The surface this binder covers is a largely nonpolar patch of helix, strand and loop, with charged side chains along its rim. It belongs to a glutamine amidotransferase domain-containing protein from Pseudomonadota, and the binder is a helical minibinder of 85 residues.

Target sequence: MGICLGAQLIATTLGGEVYQGHVKEIGWSRLTITSQGLASPLKHLEHVHVLHWHGDTFDLPESSKRLAGSIYYPNQAFAVGLNILALQFHVEVDPKSLERWLIGHATELNQAKIDILKLRQENVLYGQALLDKAKLLLRDWLNQLIPV

Starting binder: SNALVVLQLVQIVIFFPGREGRSLIQKIFRAVRRLRDRRLRRRLMKLAEKLAKNADDDEASEEIAREMFEVLKDFLREERRRRHQ

Folding the sequences together gives this model.
Amino acid sequence: MGICLGAQLIATTLGGEVYQGHVKEIGWSRLTITSQGLASPLKHLEHVHVLHWHGDTFDLPESSKRLAGSIYYPNQAFAVGLNILALQFHVEVDPKSLERWLIGHATELNQAKIDILKLRQENVLYGQALLDKAKLLLRDWLNQLIPV
Amino acid sequence: SNALVVLQLVQIVIFFPGREGRSLIQKIFRAVRRLRDRRLRRRLMKLAEKLAKNADDDEASEEIAREMFEVLKDFLREERRRRHQ
């Protein structure tokens, strides 16, 4: 399922805990980006909506810098040095990917009472801008990687 | 360490099914070559080559990237389990 699972895996691997959050966060919204987030490749996401799709959240690894939160959860992105950038939200959402997610997760969406039409509409409104900014984020992150 | 390279690969591979992911092929090969675990390196090299051959097929490349992610995930889980036993 993309970046969201990656962030939890990275957090767990680095000593953070993953646990069930108090609400399922599914939908399009803007991030609350920290000052350290604005000094990172995440700056490209300052003015776009991202797609949230998670019920679990995590504690930050001890050596990490918090880069962004959401309305519901303060830990949505973190960095460890220049090589690790972990994102709990989705930035690679195109119409084909969204349709596969909607079909594969229909029961989850219905149980959470998510408005599927709204998700589709908001992907049309916000998705391309997100994809364009995600390219810049990825470019900057890849350019800052150092050999490990 | 293998773990840091694996985490780098996780992040790169997550982006691969996306619109610009195909430009990441060289980065994937470079990262896989830095792995010190020969068995893991061999497995991921095969998948990276397969991904490169199928880069223009969205469905095939997505499935191959998903397989790479699962291999990386299993390695990290096994590494964590060994540290906590």

Every structure and outcome here comes from computation, and none from an assay. Each variant is made from the working design, the best so far, and compared with it. Substitutions always refer to the binder.

What does K73L, in helix 4, do to the starting design?

Prediction: It ranks worse. Binder K73 rests against target L9, and with leucine there the binder has no reliably modelled placement. Lysine may suit this spot because its long stem can cover a nonpolar neighbor while its charged tip stays in water. Lysine stays.

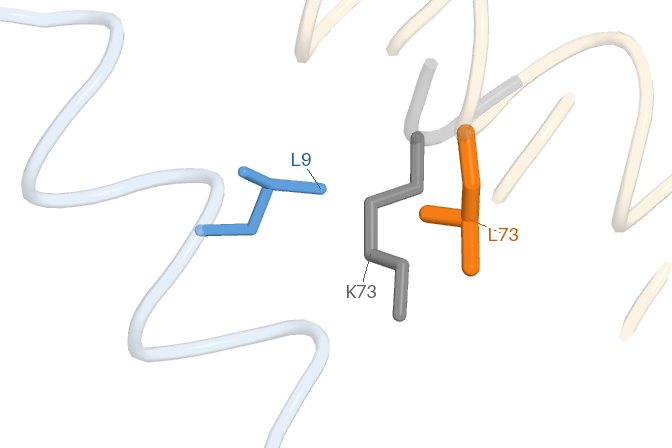
K73L beside target L9, with the old side chain gray, the new one orange and target residues blue, as in all the close-ups. Throughout, dashed lines are the polar contacts of just the one model drawn; the text goes by what most predictions agree on, which may be fewer bonds.

How does E62D, also in helix 4, fare?

Prediction: It is neutral in silico and is not kept. Binder E62 forms a salt bridge with target R100, whereas the shorter aspartate makes no lasting contact. The bridge appears to contribute little.

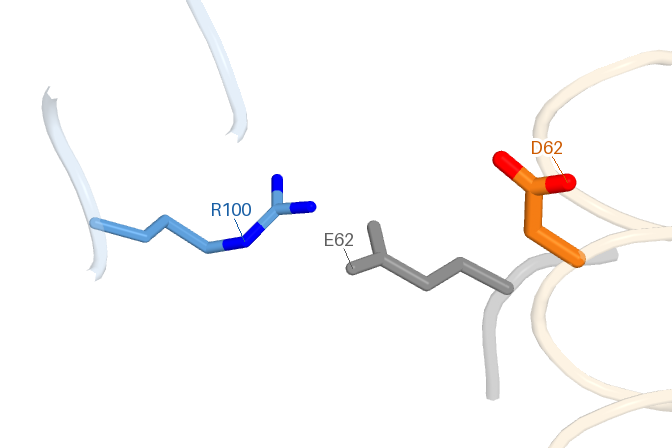
E62D shown with target R100.

What happens when I14Q puts an amide in helix 1?

Prediction: The variant ranks better and becomes the working design. Like isoleucine, glutamine lies against target G2 and I3, but it also hydrogen bonds to the I3 backbone. Satisfying a backbone polar group, which a hydrocarbon cannot do, plausibly helps in this pose. Elsewhere, binder V10 gains contact with target L9 and binder Q11 with target M1, while binder E20 loses its salt bridge to target K135.

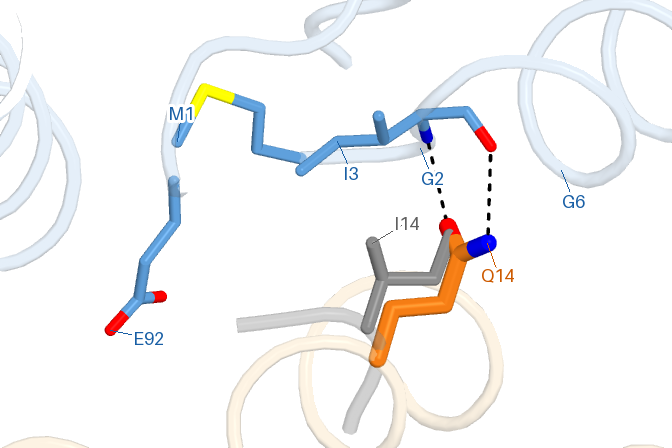
I14Q among target M1, G2, I3, G6 and E92.

Does L76V, in helix 4, change the ranking?

Prediction: It ranks far worse, so leucine stays. Binder L76 sits against target L9, and the valine variant cannot be placed with confidence. Valine is shorter and less favorable in a helix, so lost reach or a less stable helix could be responsible.

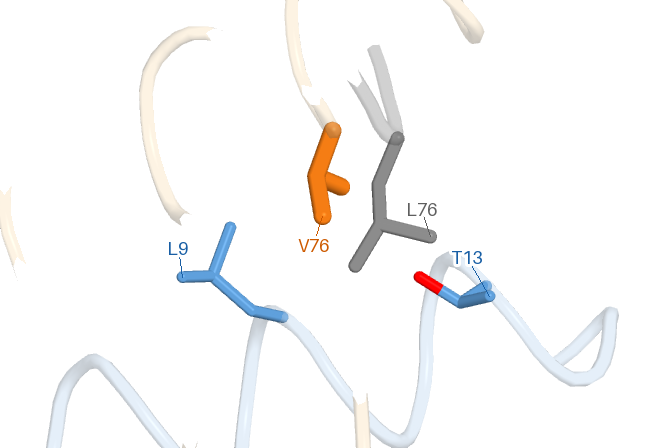
L76V near target L9 and T13.

What follows from removing a charge in helix 4 with E62Q?

Prediction: The ranking hardly moves, and the working design stands. Glutamine gives up the salt bridge to target R100 and finds no steady partner. As with aspartate, the result suggests that this charge pair is dispensable.

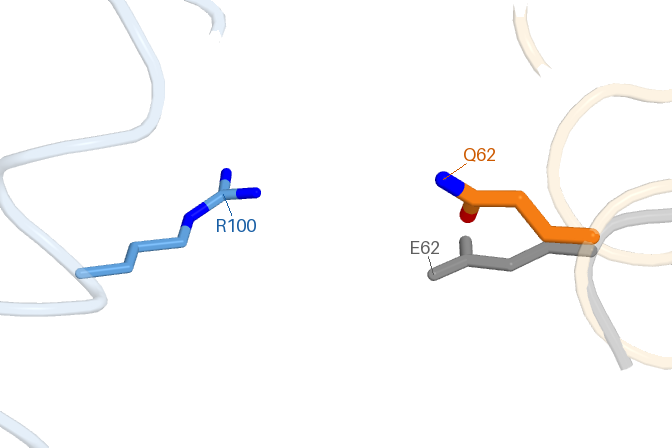
E62Q shown with target R100.

How does the design respond to V10D in helix 1?

Prediction: The substitution is expected to hurt badly and is dropped. Binder V10 contacts target L9, and with aspartate no dependable arrangement of the complex emerges. A likely reason is the cost of stripping water from a carboxylate to set it against a leucine.

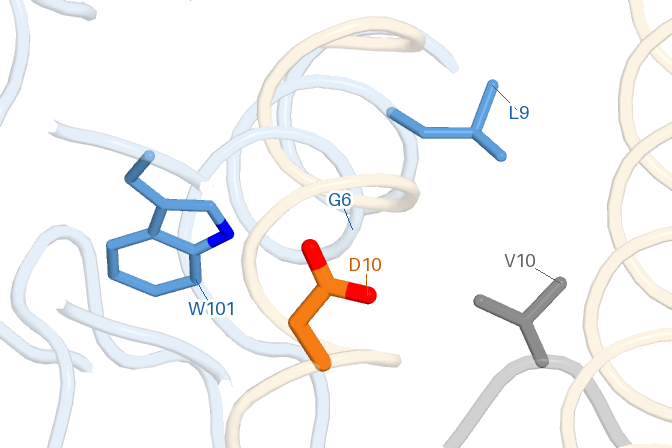
V10D overlaid on the earlier pose, with target G6, L9 and W101.

What is the effect of F69H/R80F, both in helix 4?

Prediction: The pair ranks far worse and is discarded. Binder F69 covers target G6 and L9, while binder R80 only grazes target T12. The variant's position on the target is uncertain. A more polar ring may suit the nonpolar patch poorly, but the two substitutions cannot be judged separately.

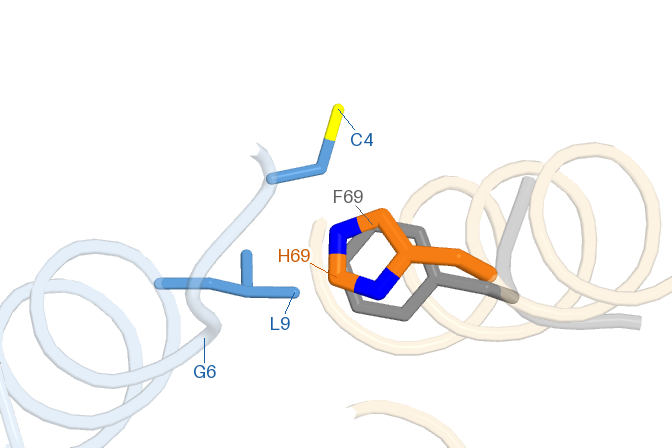
F69H near target C4, G6 and L9.

Does R83K, near the end of helix 4, make a difference?

Prediction: It ranks about the same and is not adopted. Binder R83 brushes target T13, and lysine holds no consistent contact. Other contacts shift, with binder V10 reaching target I10 and binder D58 nearing the like-charged target D94. Position 83 seems peripheral.

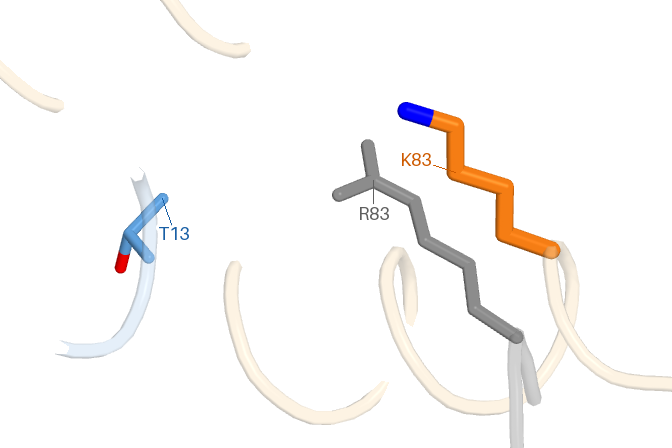
R83K beside target T13.

Where does Q11W/Q14I, in helix 1, rank?

Prediction: It falls far below the working design, which stays. Binder Q11 hydrogen bonds to the backbone of target M1, N83 and L85, and binder Q14 to that of target I3. The variant has no trustworthy pose. Bulky tryptophan and nonpolar isoleucine probably cannot reproduce those bonds, though their shares of the loss are unknown.

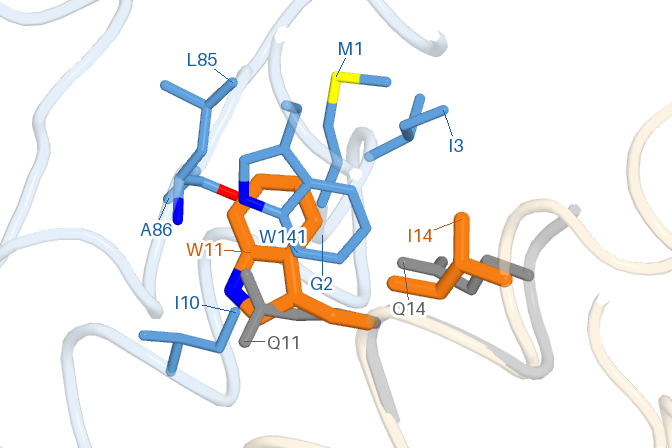
Q11W/Q14I overlaid on the earlier pose, with target residues including M1, I3, L85 and W141.

What does F69L do in helix 4?

Prediction: It underperforms in silico, and phenylalanine is retained. The ring lies on target G6 and L9, whereas leucine keeps no stable contact. Binder V10 also loses target L9, and binder Q11 loses target M1. New contacts, such as binder V5 with target V148, apparently do not compensate. The ring's breadth may matter as well as its nonpolar character.

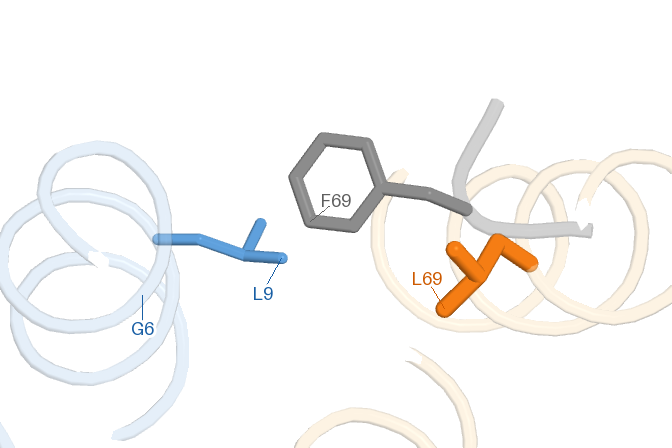
F69L near target G6 and L9.

How does Q8H/L24E, spanning helices 1 and 2, compare?

Prediction: It is predicted to be strongly deleterious and is set aside. Binder Q8 lightly touches target L145 and V148, and binder L24 leans on target L142. No convincing placement is found for the variant. A charge facing that leucine could be costly, but the histidine may also contribute.

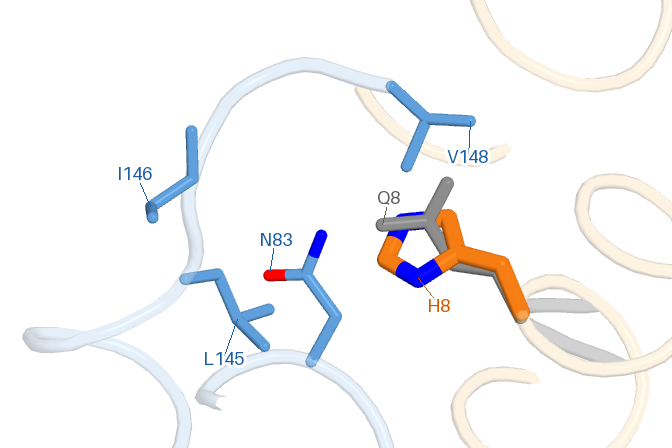
Q8H among target N83, L145, I146 and V148.

What comes of Q11H in helix 1?

Prediction: It ranks far better and becomes the working design. Binder Q11 bonds to the backbone of target M1, N83 and L85, while H11 instead lies against target G2 and I3 and bonds to the I3 backbone. The pose shifts, so position 11 takes over the role of binder Q14, and binder L4 settles onto target I10, T13 and L14. Binder L7 leaves target T13, and binder V10 leaves target L9. The gain may owe more to this new seating than to histidine's own contacts.

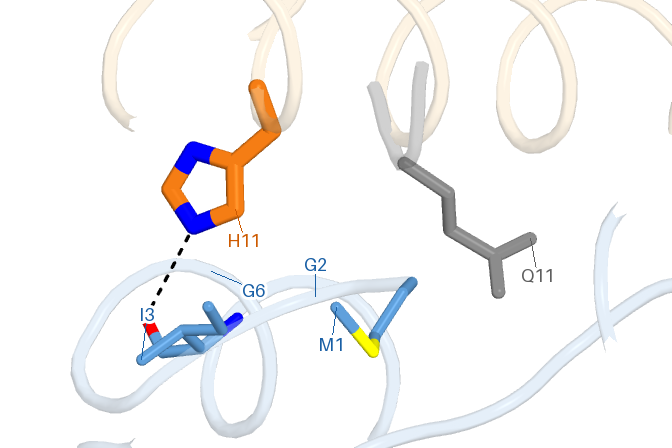
Q11H with the old binder laid onto the new pose, near target M1, G2, I3 and G6.

With H11 in the binder, what does Q14I do in the same helix?

Prediction: It ranks far worse, so glutamine remains. Binder Q14 has no persistent target contact in this design, yet restoring isoleucine leaves the pose uncertain. The contacts do not explain this, although it agrees with the earlier preference for glutamine here.

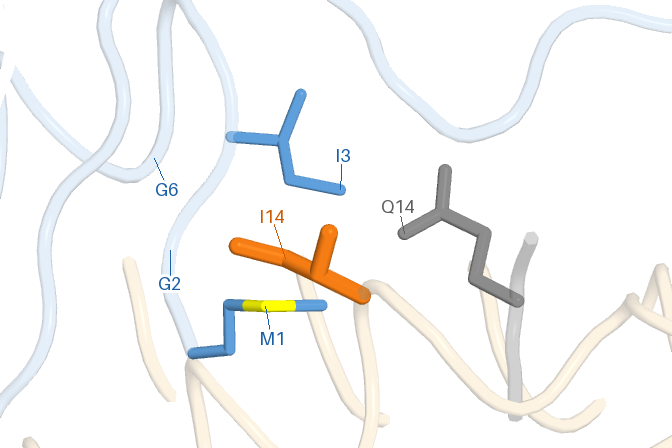
Q14I overlaid on the earlier pose, with target M1, G2, I3 and G6.

How does R80Q, in helix 4, perform?

Prediction: It is predicted to be neutral and is not carried forward. Binder R80 rests on target T12. Glutamine keeps that contact and adds hydrogen bonds to the threonine's backbone and side chain. At the rim, such bonds may merely replace bonds to water.

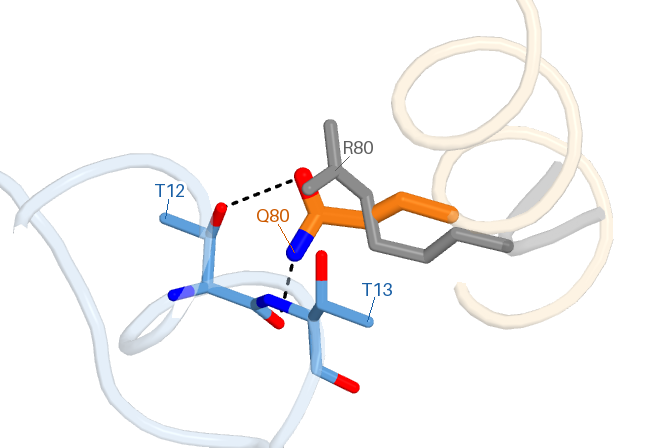
R80Q beside target T12 and T13.

What happens with F15Y/R34E, in helices 1 and 2?

Prediction: The pair underperforms by a wide margin and is rejected. Binder F15 sits against target I3 and E92, and binder R34 hydrogen bonds to the backbone of target V148. The variant cannot be positioned reliably. Tyrosine's hydroxyl might fit poorly, and glutamate cannot donate a hydrogen bond as arginine does, but neither effect is isolated.

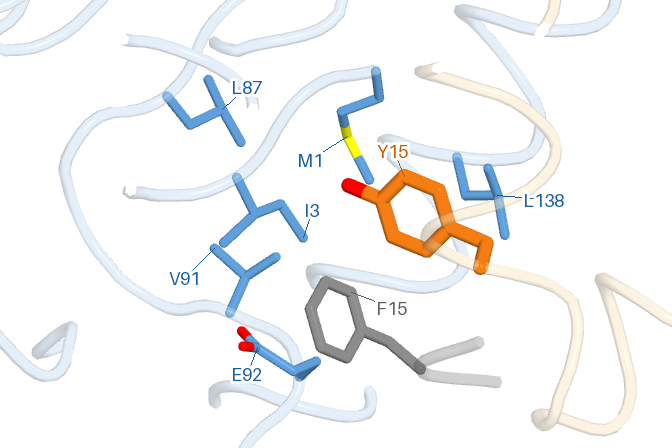
F15Y overlaid on the earlier pose, with target residues including I3, V91, E92 and L138.

Does R80K, in helix 4, alter the outcome?

Prediction: It ranks level with the working design, which is unchanged. Lysine preserves the contact with target T12 and bonds to its backbone, while binder R34 loses its bond to target V148. Position 80 seems to accept various long polar side chains.

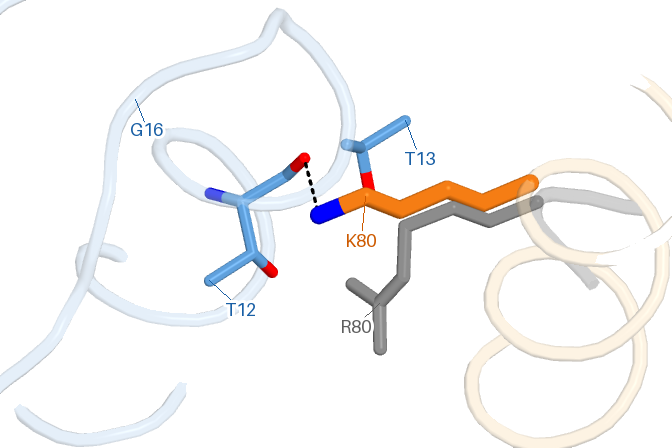
R80K near target T12, T13 and G16.

What does R34S do in helix 2?

Prediction: It is expected neither to help nor to hurt, and arginine stays. Serine touches target V148 without arginine's hydrogen bond to its backbone. That bond looks dispensable, so the drop with F15Y/R34E more likely reflects the tyrosine, the new negative charge, or both.

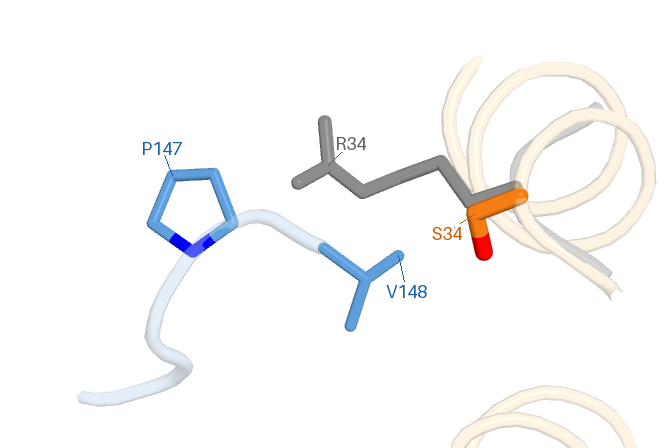
R34S beside target P147 and V148.

How does F16N, in the loop after helix 1, turn out?

Prediction: It ranks far worse and is not kept. Binder F16 lies against target E92, and the asparagine variant has no well-defined placement. A small amide may lack the surface to replace the ring, or it may change the loop's shape.

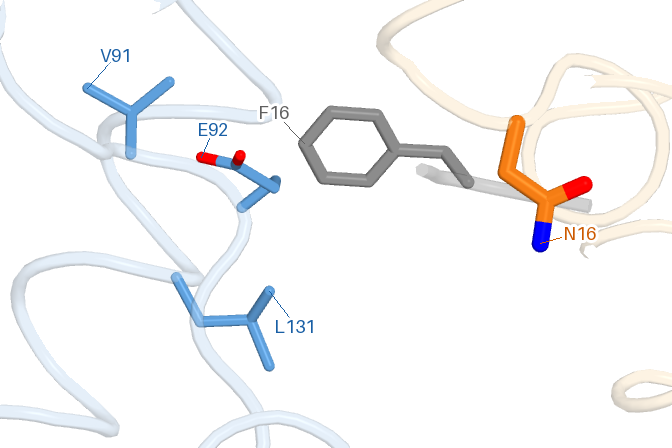
F16N near target V91, E92 and L131.

What is the result of H11Q/P17K, in helix 1 and the following loop?

Prediction: The pair outperforms the working design in silico and replaces it. Binder Q11 keeps histidine's contacts with target G2 and I3, including the backbone hydrogen bond, so these do not require histidine. Neither proline nor lysine at binder position 17 holds a steady contact. Elsewhere, binder Q8 gains a backbone-to-backbone bond with target M1 and contact with target I84, and binder I12 reaches target L142. Binder F15, F16 and E20 lose target I3, E92 and L138, respectively. Removing proline may let the loop adjust, but neither substitution can be credited alone.

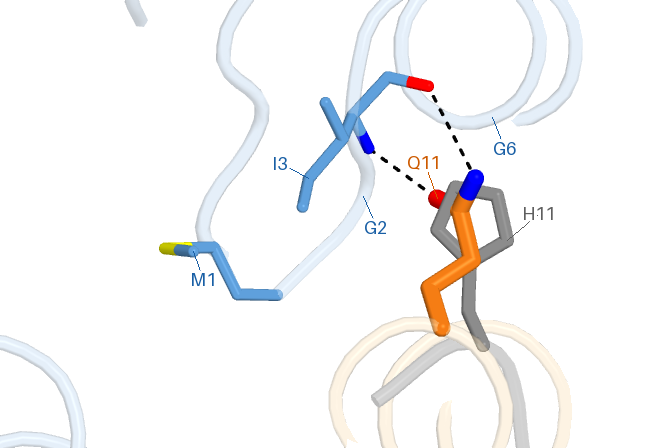
H11Q among target M1, G2, I3 and G6.

This variant is the best overall. It ranks far better than the start and has a confidently predicted interface. Because position 11 returns to glutamine, its net change is I14Q/P17K.

Final binder: SNALVVLQLVQIVQFFKGREGRSLIQKIFRAVRRLRDRRLRRRLMKLAEKLAKNADDDEASEEIAREMFEVLKDFLREERRRRHQ

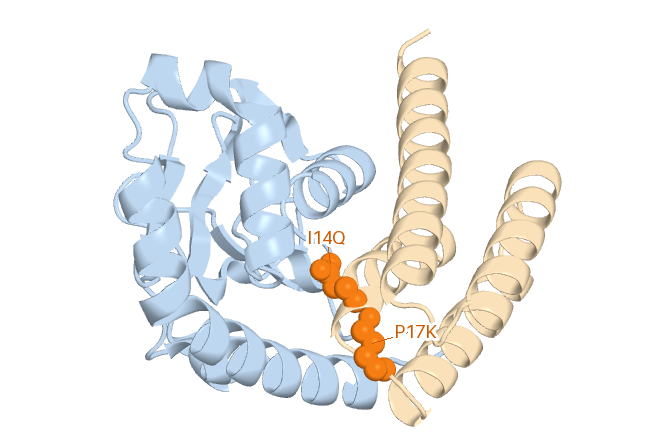
The final complex, with the target pale blue, the binder pale orange and the side chains changed by I14Q/P17K as orange spheres.

Against this target, the predictions favor a helix that offers polar side chains to the target's backbone, with nonpolar packing around them. In the final model, binder Q8 bonds to the backbone of target M1, N83 and L85, and binder position 11 to that of target I3, a role either glutamine or histidine can fill. At binder position 14, glutamine is favored over isoleucine.

Around these, binder L4 covers target I10 and L14, and binder I12, F15 and F16 gather on the target helix bearing L138. Near target L9, the predictions favor keeping the binder's nonpolar V10 and L76, aromatic F69 and long-stemmed K73. They disfavor aspartate at binder position 10 and smaller side chains at 16, 69 and 76, while the polar exchanges tried singly at 34, 62, 80 and 83 make little difference.